Mutating a minibinder against an ABC transporter ATP-binding protein

The target is the ATP-binding protein of an ABC transporter from Lactobacillaceae.

Target sequence: MGLTHFLNQRYGTLSGGQRRRVDITRALITDPDILFLDEPTTGLDLQTRLVIWNLLQKLQKEHGLTIFLTTHYLEEAENADQMYILENGKILVSGSATDIKQHYAPTKLVVTTNGHKLQTNYSEKQLTPQKFSFDSLNCSEVITLLHSNQEYIINFSYTPGSINDAFVKITGKELQ

Starting binder sequence: MSEEERKRREEERKRLTEEYGKALAKALRKREKRLEKQGLSIGYVVAVPEKDPERMKLVAGIMKRAEELLQKLREEDEKS

All structures here, and all effects judged from their interfaces, are computed rather than measured.

Problem. The first mutant changes binder Arg31 to Lys and Tyr44 to Met. Arg31, in the first helix, touches target Thr70 and forms a salt bridge with Glu39; Tyr44, in the strand, rests against target His72 and Leu74. Which way does predicted affinity move?

Solution. Upward. Lys31 forms salt bridges with target Asp38 and Glu39, while Met44 pairs, through backbone hydrogen bonding, with target Tyr84. Better charge matching or strand alignment may be responsible, though neither mutation is tested alone. Both carry forward into the incumbent, the best design so far, on which each new mutant is built and against which it is judged.

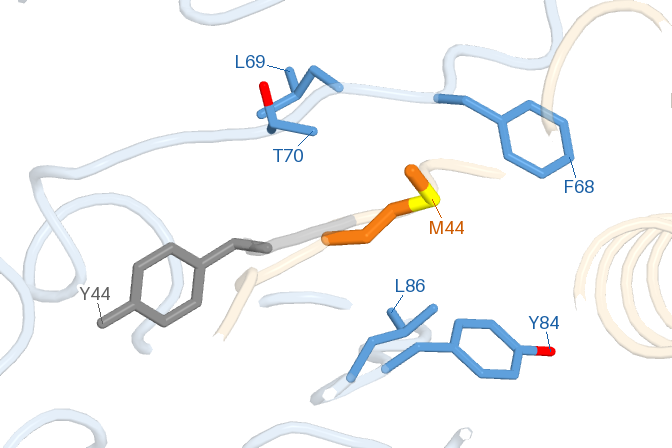
Tyr44 to Met near target Tyr84 and Leu86, with the old binder laid onto the new pose, the old side chain gray, the new one orange and target residues blue. Throughout, dashed lines are the polar contacts of just the one model drawn; some don't hold up in repeat predictions, and the text doesn't count them.

Problem. In the binder's second helix, Met63 lies against target Phe68, Tyr84 and Ile91, and Glu67 touches target Lys90 and hydrogen-bonds to the backbone of Ile91. In which direction do Met63 to Glu and Glu67 to Thr push modelled binding?

Solution. Steeply downward. No reliable pose emerges, so the new contacts are unknown. Burying a charge in a hydrophobic patch is a plausible cost, but either mutation could contribute.

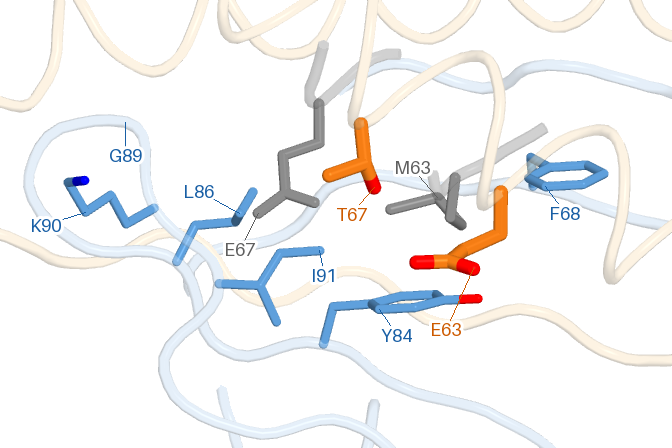
Met63 to Glu and Glu67 to Thr, with target Phe68, Tyr84, Lys90 and Ile91.

Problem. Now take binder Met63 to Ile alone, at that same hydrophobic patch. Is this mutant predicted to bind better?

Solution. No, far worse. Ile63 still touches target Phe68, Tyr84 and Ile91, so its contacts do not explain the drop. Perhaps the site needs methionine's flexible, unbranched shape as well as its hydrophobicity.

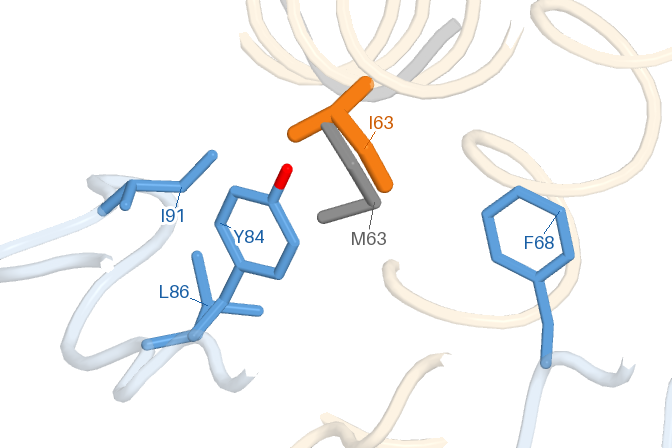
Met63 to Ile, with target Phe68, Tyr84, Leu86 and Ile91.

Problem. In the incumbent's strand, Val45 pairs with the backbone of target Leu69 and nestles against Ala77 and Ala80. Is predicted binding impaired by Val45 to Phe?

Solution. No, it's preserved. Phe45 keeps those contacts and also reaches target Thr71, Leu74 and Met83. There seems to be room for a ring but no net reward for it, and valine stays.

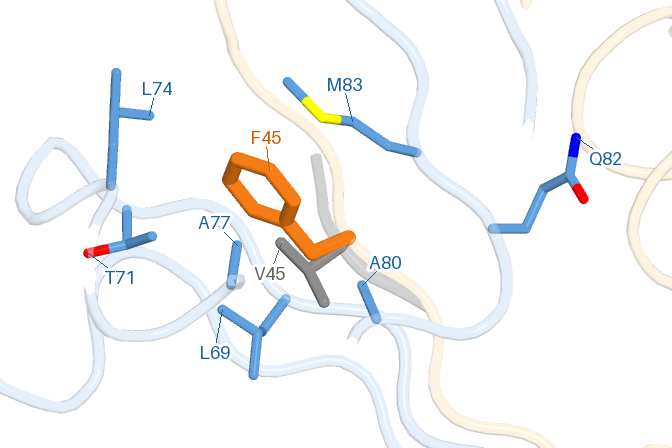
Val45 to Phe among target Leu69, Thr71, Leu74, Ala77, Ala80 and Met83.

Problem. Further along the binder's strand, the backbone of Val48 hydrogen-bonds to target Gln60. Which direction does computed affinity move with Val48 to Thr?

Solution. Nowhere; it stays about where it was. The backbone of Thr48 bonds to target Asp81 instead. Threonine shares valine's strand-friendly branching at the beta carbon, which may make it an even trade.

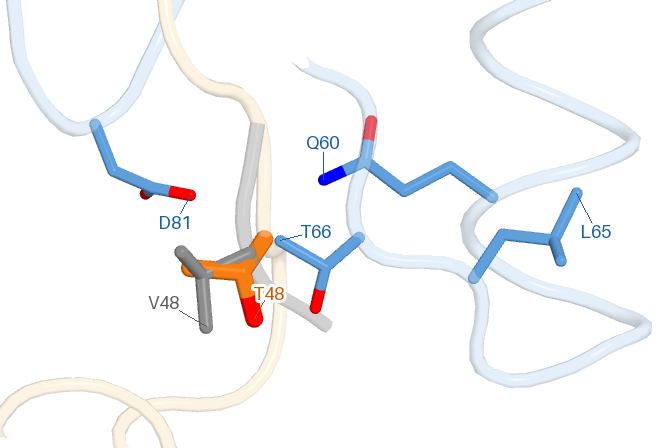
Val48 to Thr, with target Gln60, Leu65, Thr66 and Asp81.

Problem. The incumbent thus retains Val48 and its bond to target Gln60. In which direction does Val48 to Ser push predicted binding?

Solution. Downward. Ser48 keeps that bond, but the binder loop before the strand loses hydrogen bonds to target Glu87, Asn88 and Lys173. Lacking the branch that valine and threonine share, serine may hold the strand less firmly.

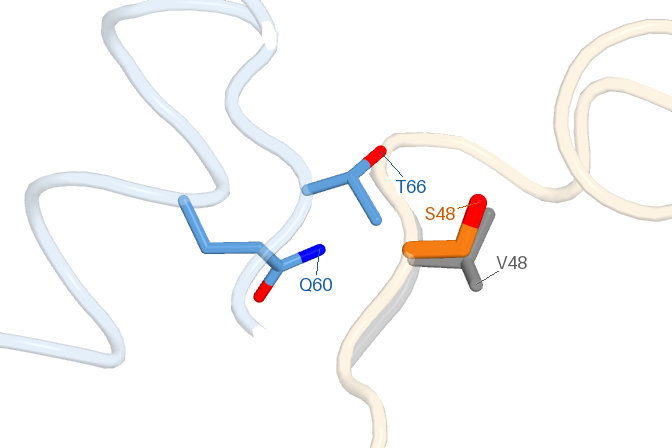
Val48 to Ser beside target Gln60 and Thr66.

Problem. Ile62, in the binder's second helix, leans on target Phe68. Is the binder expected to bind better with Ile62 to Phe?

Solution. No, about the same. Phe62 touches target Ile34 as well as Phe68, while contacts elsewhere with target Leu65 and Thr66 disappear. The gains and losses may cancel.

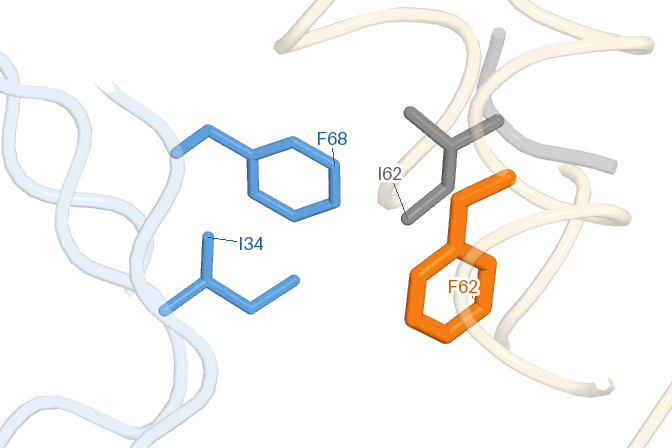
Ile62 to Phe beside target Ile34 and Phe68.

Problem. Binder Glu50, in the loop after the strand, has no lasting contact with the target, whereas Glu67 engages target Lys90 and Ile91. Is modelled binding impaired by Glu50 to Leu together with Glu67 to Gln?

Solution. Yes, impaired. Leu50 meets target Thr66 and Gln67 keeps the old contacts, but backbone bonds to target Asn88 are lost. Removing a negative charge beside target Lys90 might hurt, though the two mutations' effects cannot be separated.

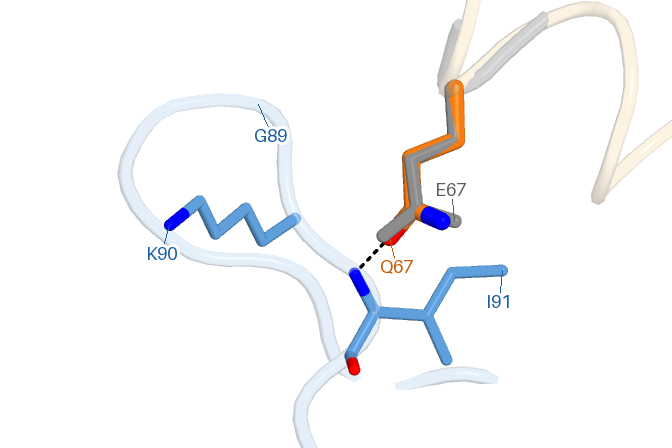
Glu67 to Gln, with target Gly89, Lys90 and Ile91.

Problem. Binder loop residue Leu40 pairs with the backbone of target Asn88. Gln71, in the second helix, hydrogen-bonds to target Asn88 and Gly89 and touches Lys90. Where does predicted affinity go with Leu40 to Arg and Gln71 to Lys?

Solution. Essentially nowhere. Arg40 lies against target Gln176 and bonds to its backbone, while Lys71 finds no stable partner. The new contact may offset the lost ones, or those may matter little.

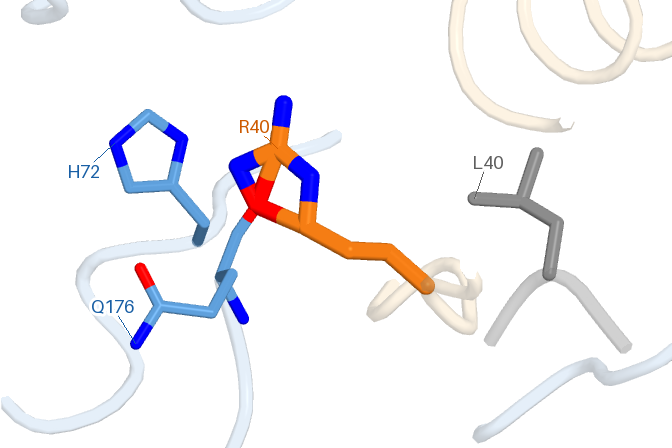
Leu40 to Arg, with target His72 and Gln176.

Problem. Ala60, in the binder's second helix, only grazes target Tyr84. In which direction does Ala60 to Glu push computed binding?

Solution. Neither way; it roughly stays put. Glu60 also just brushes target Tyr84, so its charge can probably remain in water at the interface's edge.

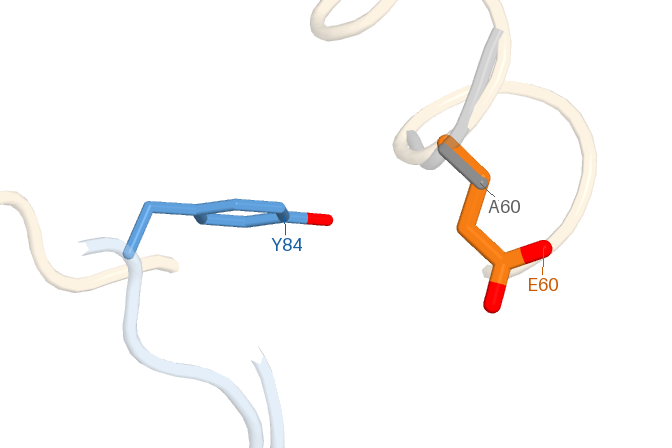
Ala60 to Glu near target Tyr84.

Problem. The incumbent still has Met63 against target Phe68, Tyr84 and Ile91. Is it predicted to bind better with Met63 to Arg?

Solution. No, far worse, and the binder cannot be placed with confidence. Arginine is long and flexible, but its charge probably suits this patch poorly. Alongside the isoleucine result, this suggests that both shape and nonpolar character matter.

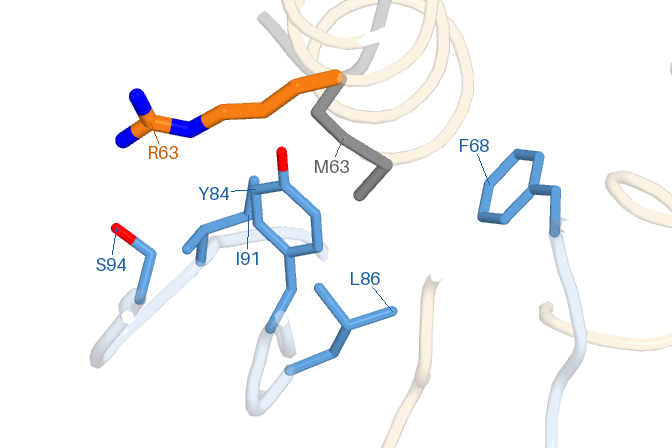
Met63 to Arg, with target Phe68, Tyr84, Leu86 and Ile91.

Problem. Leu28, in the binder's first helix, skims target Leu86, and Ala47, in its strand, pairs with target Ile67. Is predicted binding impaired by Leu28 to Lys with Ala47 to Leu?

Solution. Yes, it's impaired. Lys28 gains a salt bridge to target Glu87, and Leu47 reaches target Trp53 and Gln60. However, binder Arg34 loses its salt bridge to target Asp38, and binder Gly39 its bonds to target Asn88 and Lys173. These losses may outweigh the gains, with neither mutation singled out.

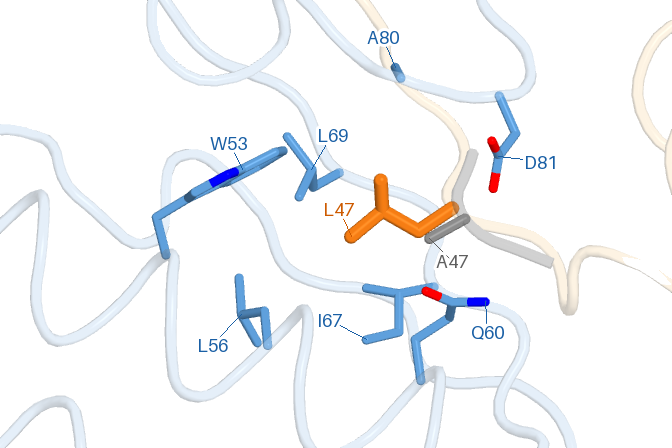
Ala47 to Leu among target Trp53, Leu56, Gln60 and Ile67.

Problem. Tyr20, in the binder's first helix, sits against target Ile34 and Phe36; Leu70, in the second, touches target Gly89. Which direction does modelled affinity move with Tyr20 to Trp and Leu70 to Gln?

Solution. It hardly moves. Trp20 keeps target Ile34, Gln70 keeps target Gly89, and binder Ala27 takes over the contact with target Phe36. Much the same surface apparently stays covered.

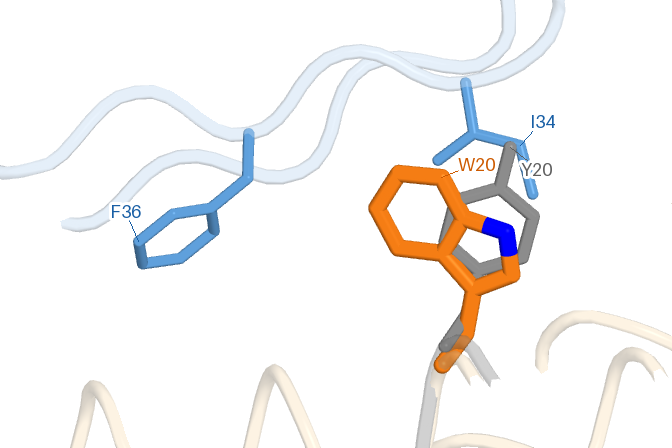
Tyr20 to Trp beside target Ile34 and Phe36.

Problem. Binder loop residue Ser41 hydrogen-bonds to target Glu87 and touches Phe167. In which direction does Ser41 to Pro push predicted binding?

Solution. Nowhere much. Pro41 rests against target Glu87, Phe167 and Thr171, while the serine's hydrogen bond and the loop's bonds to target Asn88 vanish. Added packing may balance the lost polar contacts.

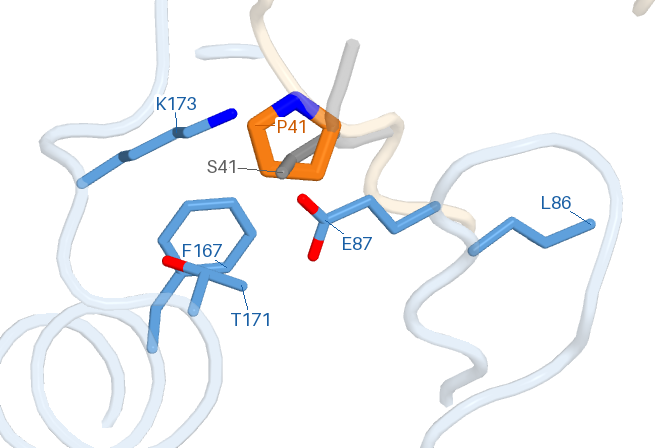
Ser41 to Pro, with target Glu87, Phe167 and Thr171.

Problem. Pro49, at the end of the binder's strand, touches target Gly64, Leu65 and Thr66. Is the binder expected to bind better with Pro49 to Leu?

Solution. Yes, better, and this mutant becomes the incumbent. The pose shifts: Leu49 settles among target Trp53, Leu56, Gln57, Gln60, Ile67 and Ala80, and pairs with the backbone of Ile67. Binder Met44 and Val46 now pair with target Leu86 and Tyr84, although the preceding loop loses backbone bonds. Leucine probably helps by supplying both a larger hydrophobic side chain and the backbone NH that proline lacks.

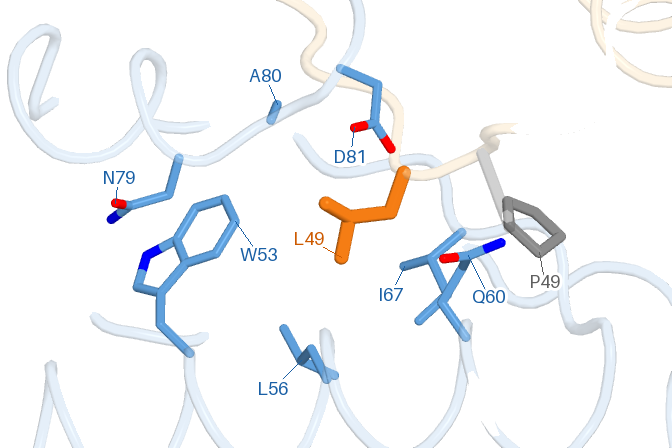
Pro49 to Leu near target Trp53, Leu56, Gln60 and Ile67, with the old binder laid onto the new pose.

The best design overall carries Arg31 to Lys, Tyr44 to Met and Pro49 to Leu. Its interface is confidently modelled, and it is predicted to bind far better than the starting design.

Final binder sequence: MSEEERKRREEERKRLTEEYGKALAKALRKKEKRLEKQGLSIGMVVAVLEKDPERMKLVAGIMKRAEELLQKLREEDEKS

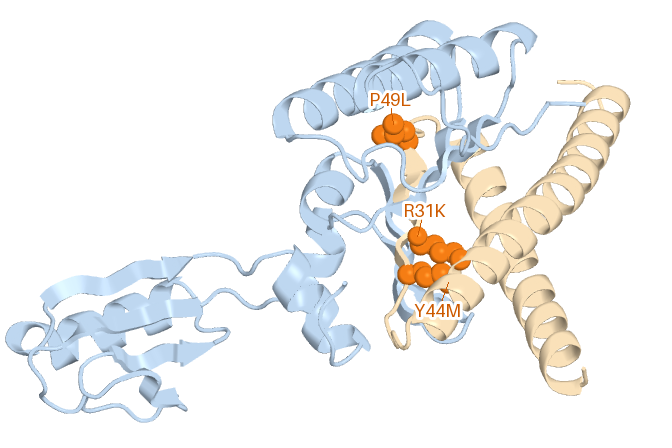
The final complex, with the target pale blue, the binder pale orange and the side chains that differ from the start as orange spheres.

What, then, does this target want? The predictions favor a binder strand, from residue 44 to 49, that pairs with target backbone on both sides, along Ile67 to Leu69 and Asp81 to Leu86. They favor leucine over proline at binder position 49, reaching toward target Trp53 and Leu56, and, at least in the earlier pose, a beta-branched residue over serine at 48. Binder Lys31, facing target Glu39, and Met44 are favored as a pair.

In the binder's helices, the predictions most clearly favor keeping Met63 against target Phe68, Tyr84 and Ile91, and avoiding charge or beta branching there. Binder Tyr20, Leu24, Val59 and Ile62 extend the hydrophobic cover, and Glu67 beside target Lys90 is prudent to keep, though it is never mutated alone. Larger rings at binder positions 45 and 62 bring no predicted gain, so extra contacts are not enough reason to add bulk.